Q: What surface of the target does the binder cover?

A: The target is a Lachnospiraceae protein containing a phosphotransferase system EIIB type 2/3 domain. The binder, a nanobody, covers an exposed strand and the neighbouring helical surface. Every structure and binding effect here comes from prediction, not measurement.

Q: Both chains are numbered sequentially, without antibody numbering.

Target: MKKVKILVACGTGINTSTIVCEEVKDICAKAGIPVDIIHCSTNEIPLNADMVDLVCPANAYRQEINKPVLSLVEFVTGIGKEKKAAILVEKLRELAGE

Starting binder: QVQLVESGGGLVQAGGSLRLSCTASGYTFSRYNEAWYRQAPGKERELVAAINPRGKILYADSVKGRFTISRDNTKNTVSLQMDSLKPEDTAVYYCNAVFLSFRDYARYEFWGQGTQVTVSS

A model of the two together, with the target as the first chain:
Amino acid sequence: MKKVKILVACGTGINTSTIVCEEVKDICAKAGIPVDIIHCSTNEIPLNADMVDLVCPANAYRQEINKPVLSLVEFVTGIGKEKKAAILVEKLRELAGE
Amino acid sequence: QVQLVESGGGLVQAGGSLRLSCTASGYTFSRYNEAWYRQAPGKERELVAAINPRGKILYADSVKGRFTISRDNTKNTVSLQMDSLKPEDTAVYYCNAVFLSFRDYARYEFWGQGTQVTVSS
Repeated sequence: MKKVKILVACGTGINTSTIVCEEVKDICAKAGIPVDIIHCSTNEIPLNADMVDLVCPANAYRQEINKPVLSLVEFVTGIGKEKKAAILVEKLRELAGE
Repeated sequence: QVQLVESGGGLVQAGGSLRLSCTASGYTFSRYNEAWYRQAPGKERELVAAINPRGKILYADSVKGRFTISRDNTKNTVSLQMDSLKPEDTAVYYCNAVFLSFRDYARYEFWGQGTQVTVSS
């Protein structure tokens, strides 16, 4: 399996991206998917997207970029988290070339 | 230990040009995103231009087509060529460097002290 690189992004001045990063890490460990994760603020996505395989904003991100985007706002709100985790695993397996 | 030193600011007439330079030391320059920000009196600091390690460049809409960012990894220098300057470009310009680490999820961010750019009518 290819090691998938993920950019997690959140709003300014918050530890939300760290929480989301740890949840993504836990989900991937349980699913056996090797990943590398970085995090940044939402406004830094356009500068950093070319260095990753998947962009995961912790909000409703609407800017078009040449990378797959999967919002993880559910990991912040806690609502619908299990369903989004399944979607994340499916996307990561696709990117890893399962 | 880490230093970002800006130079090239000054007073210039509208329509003129300036070239800002930022020389970096104390970190692995080639691995960092490099950027210029500016802050005018009474306003929030805003991004002007940024360049990542792979050469991806972003400009603020207000400077696109007039400003050019470049980096020289052999001299540890990021530069901002500012052409067709307007009074609205008057601000303190800051050099910024950011590294996002896959190893420890850490963000390493450094700022210069700033250089004044003043554009007279």

The first round is R107P, in the binder's CDR3, where arginine forms a salt bridge with target E44. Is the predicted binder better or worse?

A: Far worse, with no reliable pose. Proline removes the charge and constrains the backbone, and either could matter.

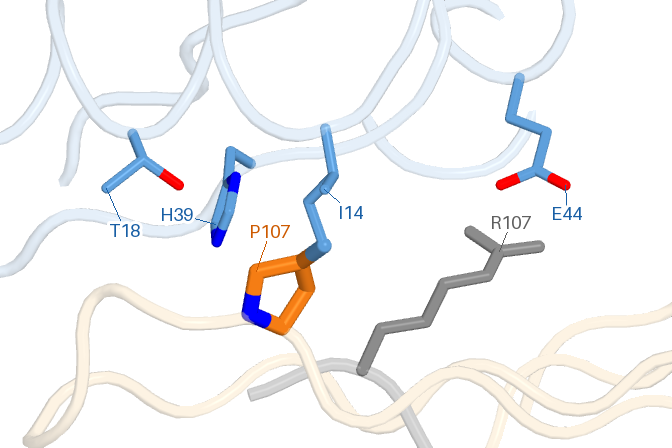
R107P with target H39 and E44, showing the old side chain gray, the new one orange and target residues blue. Dashes in these pictures mark polar contacts in a single prediction; the text counts only contacts that most of the models share.

Q: In I51F+L100F+Y105G, CDR2's I51 grazes target L47. In CDR3, L100 packs against target I38 and N48, while Y105 rests on I37 and bonds through its backbone to H39. How does computed binding favourability change?

A: It goes down. F51 remains peripheral and F100 adds target M51, but G105 loses the H39 bond and binder F102 leaves I37. A looser hold on the strand may be responsible.

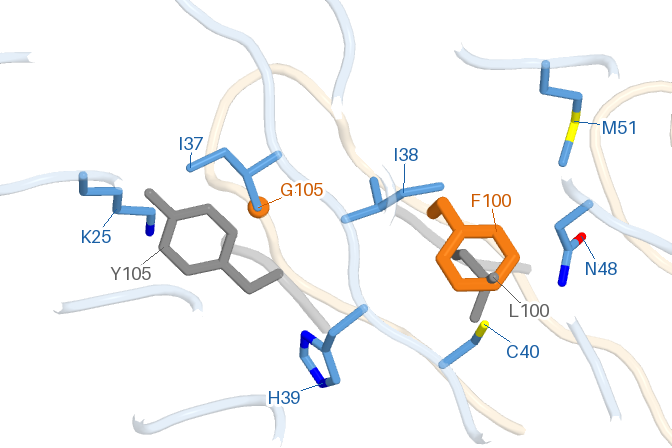
L100F and Y105G with target I37, I38, H39 and M51.

Q: K56L+F102Y+R107K alters a CDR2 lysine skimming target P46, L47 and D50, a CDR3 ring against K5, D36, I37, I38 and V52, and the E44 partner. Is predicted binding stronger than the incumbent's?

A: No, about equivalent, so the starting design stays. L56 packs on target L47, Y102 keeps only D36 and I38, and K107 preserves the salt bridge. Gains and losses may cancel.

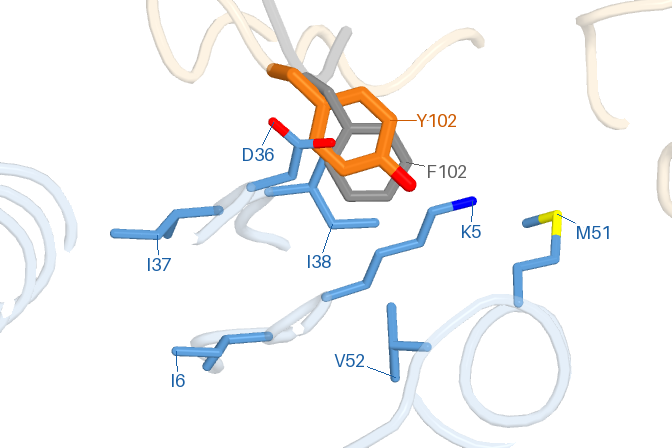
F102Y with target K5, D36, I38 and V52.

Q: CDR2's N52 touches target L47 and hydrogen-bonds to its backbone and to D50. Is N52M a predicted gain of binding?

A: No, a large loss, without a dependable pose. Methionine may be too long for this spot.

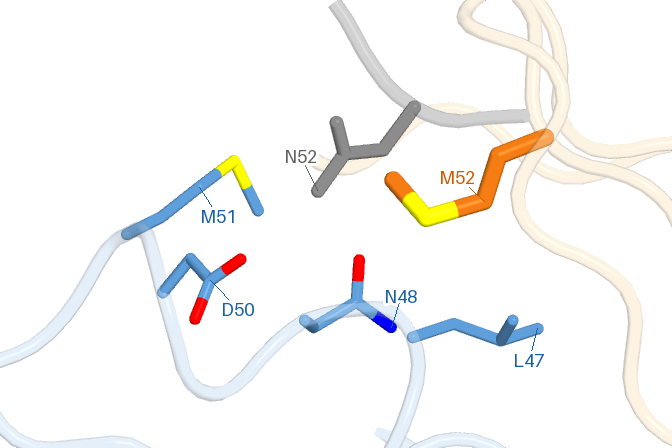
N52M with target L47 and D50.

Q: L58V shortens a CDR2 side chain lying against target P46 and L47. Does it model as better or worse?

A: Better, and it becomes the incumbent. Valine keeps the same partners, so the contacts leave the gain unexplained.

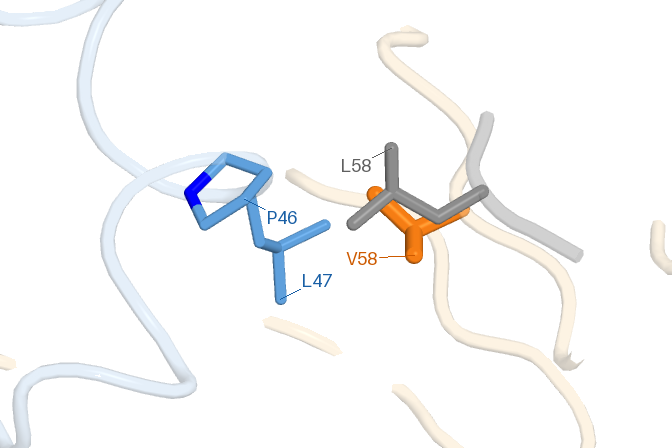
L58V with target P46 and L47.

Q: In CDR3, V98 brushes target E44, and L100 now packs against I38 and H39. What does V98I+L100G do to predicted favourability?

A: It falls sharply, and no convincing pose emerges. Glycine plausibly leaves a hole over I38, though V98I may contribute.

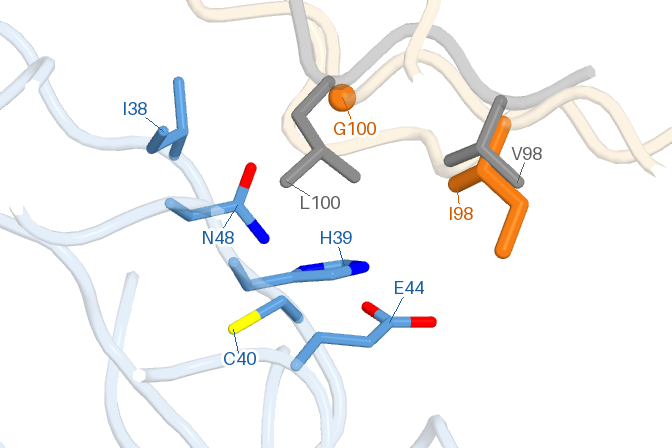
L100G and V98I with target I38, H39 and E44.

Q: I51V+K56L+Y105F changes two CDR2 residues grazing target L47 and the tyrosine against I37 and H39. Is the variant expected to bind more strongly?

A: Yes, and all three carry forward. V51 stays peripheral, L56 packs on target L47, and F105 meets C21, E22, K25 and I37, keeping the H39 backbone bond. Binder R54 trades a bond to D50's backbone for a salt bridge with it. Broader packing may help, but no substitution earns sole credit.

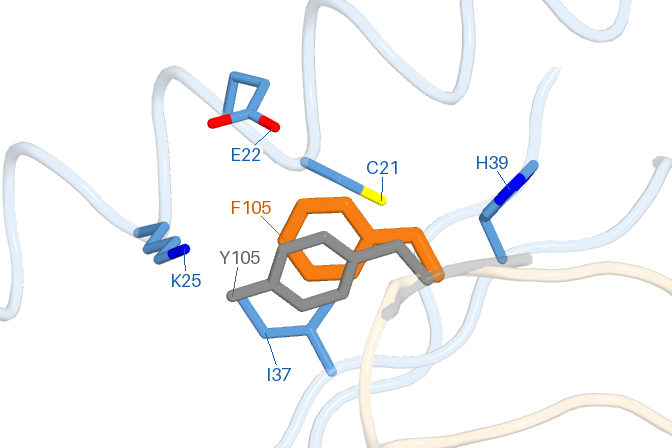
Y105F with target C21, E22, K25 and I37.

Q: Binder L56 and V58 cover target L47, V58 also meets P46, and R107 pairs with E44. Does L56F+V58Q+R107M gain binding in the model?

A: No, it loses heavily, with no credible pose. Added bulk, polarity on a hydrophobic patch and the missing charge are all suspects.

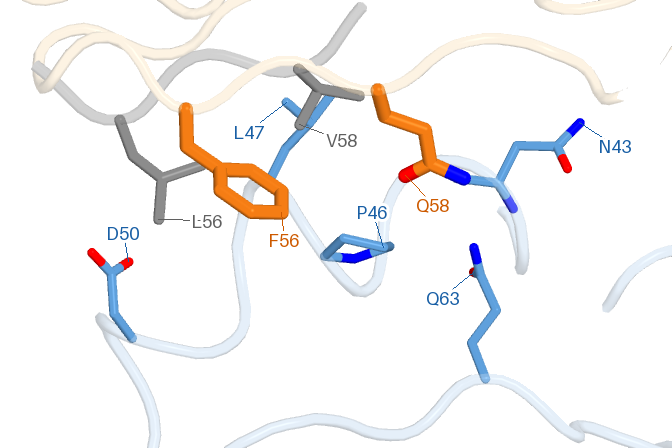
V58Q and L56F with target P46, L47 and D50.

Q: CDR1's R31 has no steady partner, L100 contacts target I38, N48 and M51, and CDR3's S101 skims I37 and I38. Is R31A+L100P+S101Y predicted to be better or worse?

A: Much worse. A31 stays free and Y101 packs on I38. P100 keeps M51 and gains a backbone bond with H39, but leaves I38 and N48. Binder R54 loses its salt bridge and F102 loses K5, suggesting an unfavourable shift.

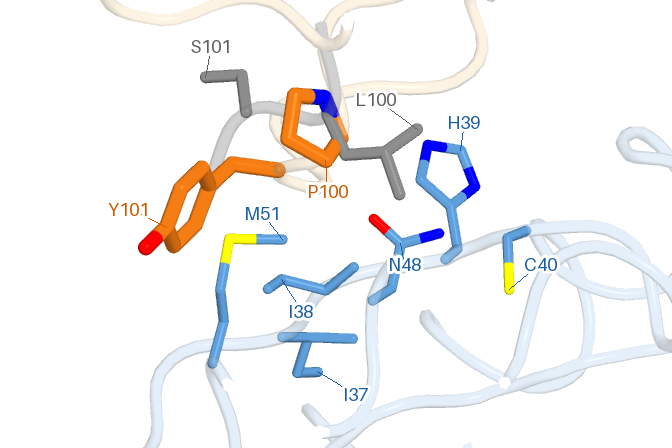
L100P and S101Y with target I38, H39 and M51.

Q: N52S+F105T replaces the asparagine bonded to target L47 and D50, and the ring against C21, E22, K25 and I37. Where does computed favourability go?

A: Up, making this the incumbent. S52 only grazes target L47. T105 retains C21, K25, I37 and the H39 bond, adding hydrogen bonds to K25 and I37's backbone. The binder's framework L47 also reaches target N43. Threonine's hydroxyl probably suits the strand edge, though its effect is not isolated.

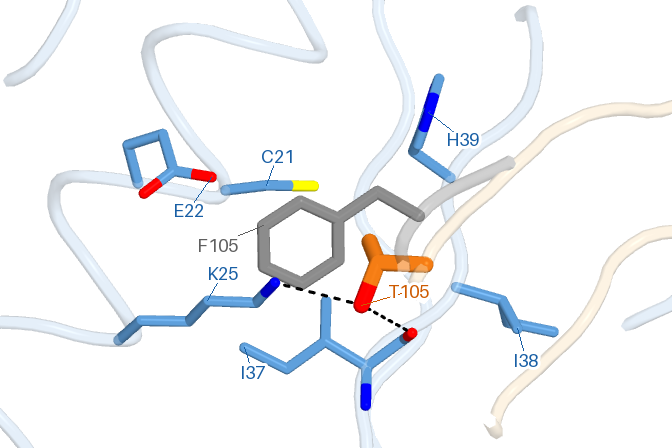
F105T with target C21, K25, I37 and H39.

Q: CDR1's N33 touches target L47 and hydrogen-bonds to N48, L56 covers L47 and D50, and R107 pairs with E44. Is N33Q+L56F+R107F stronger in prediction?

A: No, far weaker, with no trustworthy pose. Losing the salt bridge could hurt, as could crowding around target L47.

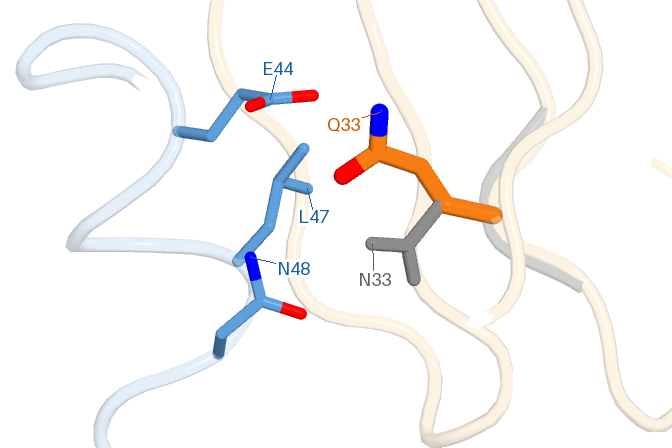
N33Q, laid onto the earlier design's pose, with target L47 and N48.

Q: S101F replaces the serine skimming target I37 and I38. Does it count as a modelled gain?

A: No, it is a large loss, and the pose is uncertain. Together with the S101Y variant, this suggests that rings fit poorly here.

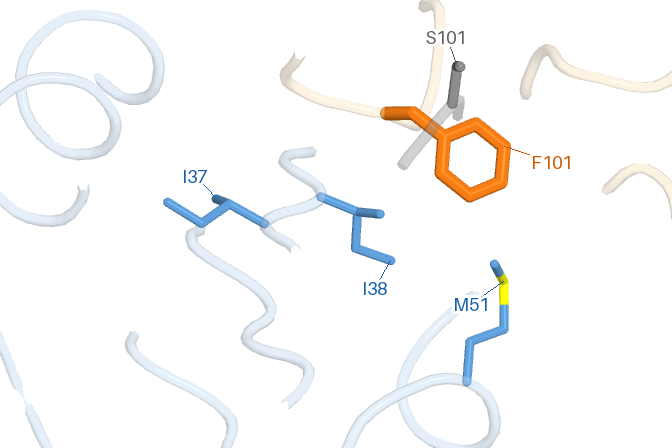
S101F with target I37 and I38.

Q: S52N+L56K+T105Y restores starting residues. S52 grazes target L47, L56 covers L47 and D50, and T105 bonds to K25, I37 and H39. Better or worse, as predicted?

A: Far worse. N52 regains its bonds and Y105 bonds to target E22, but the K25 and I37 bonds, close packing at binder position 56 and R54's salt bridge disappear. These losses seem to outweigh the gains.

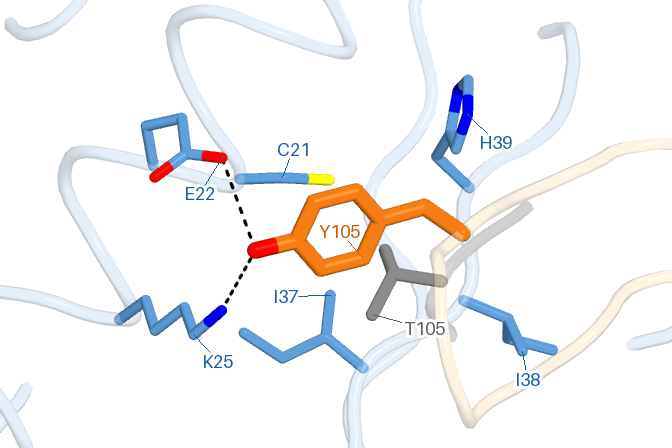
T105Y with target E22, K25, I37 and H39.

Q: CDR2's R54 engages target L47's backbone, D50 and M51, L100 covers I38 and N48, and T105 bonds to K25, I37 and H39. How does R54Q+L100N+T105Y affect expected favourability?

A: It drops steeply, leaving no reliable pose. Charge, hydrophobic packing and threonine's hydroxyl go together, so blame cannot be assigned.

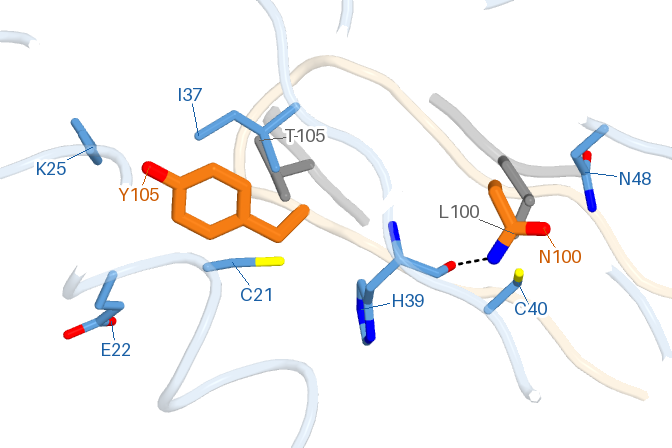
T105Y and L100N with target K25, I37 and N48.

Q: L56S+L100D replaces the leucines against target L47 and D50, and against I38 and N48. Is modelled binding stronger?

A: No, much weaker, without a convincing pose. Both remove hydrophobic cover, and burying aspartate beside I38 is probably costly.

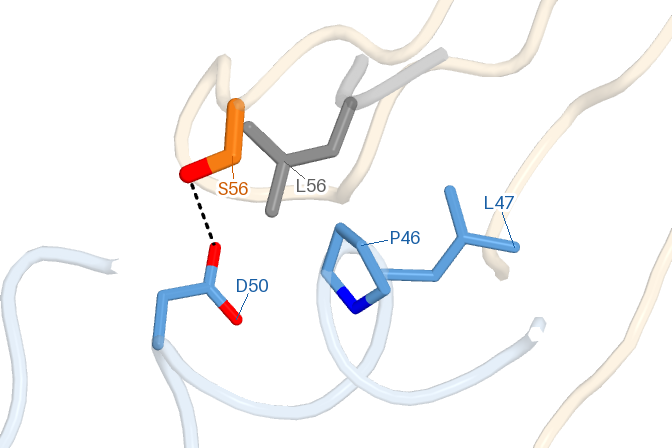
L56S with target L47 and D50.

Q: S52 grazes target L47, while R54 bonds to its backbone, touches M51 and pairs with D50. Is S52I+R54K a computed gain?

A: No, a heavy loss, with no dependable pose. Isoleucine may crowd the site, and lysine may not reproduce arginine's hydrogen bonding.

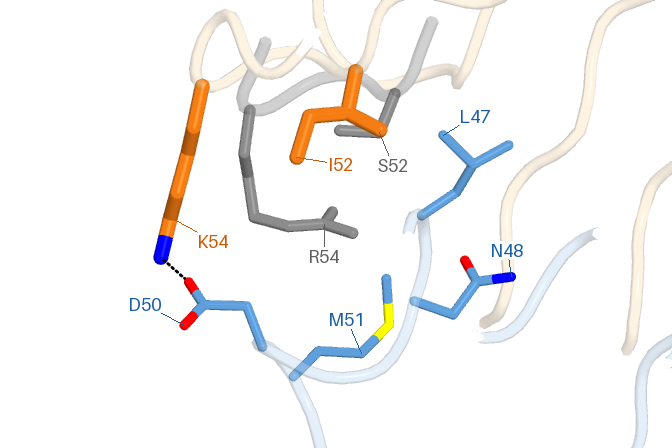
R54K and S52I with target L47, D50 and M51.

Q: V51T+S52I+L100N changes two residues brushing target L47 and the leucine against I38 and N48. Is the prediction better or worse?

A: Far worse, with no credible pose. Bulk at binder position 52 and polarity at 100 are plausible causes, though inseparable here.

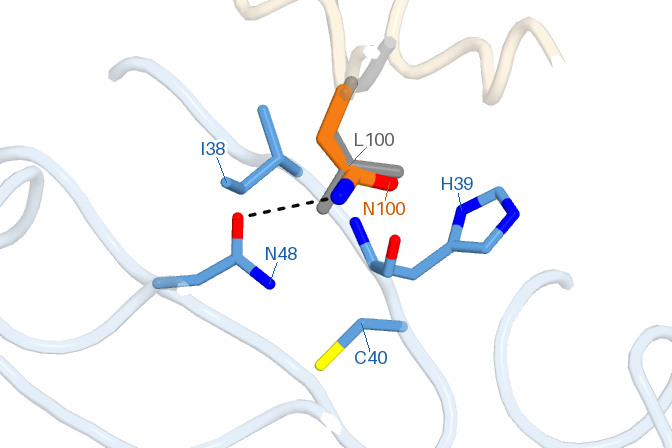
L100N with target I38 and N48.

Q: Which design is best overall?

A: The one carrying I51V+N52S+K56L+L58V+Y105T. It is predicted to bind far better than the start, with a confidently modelled interface.

Final binder: QVQLVESGGGLVQAGGSLRLSCTASGYTFSRYNEAWYRQAPGKERELVAAVSPRGLIVYADSVKGRFTISRDNTKNTVSLQMDSLKPEDTAVYYCNAVFLSFRDTARYEFWGQGTQVTVSS

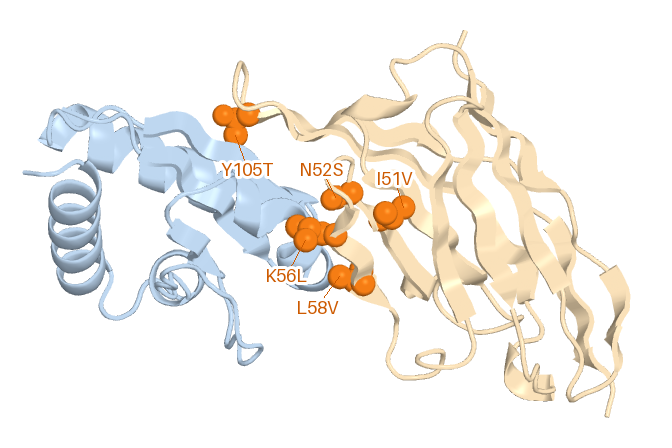
The final complex, with the target pale blue, the binder pale orange and side chains differing from the start as orange spheres.

Q: What does this target want from a binder?

A: The predictions favor aliphatic cover over target P46 and L47, from binder V58 and L56, with a small residue at 52. Along the target strand, they favor L100 and F102 against I38, and T105 bonding to K25, I37 and H39. Binder R54 pairs with target D50, N33 bonds to N48, and position 107 offers E44 a positive charge, apparently from either arginine or lysine.

They disfavor rings at binder positions 56 and 101, large hydrophobic residues at 52, glycine, proline or polar residues at 100, and an uncharged 107. Much of this rests on combined substitutions; only L58V, N52M, S101F and R107P are assessed alone.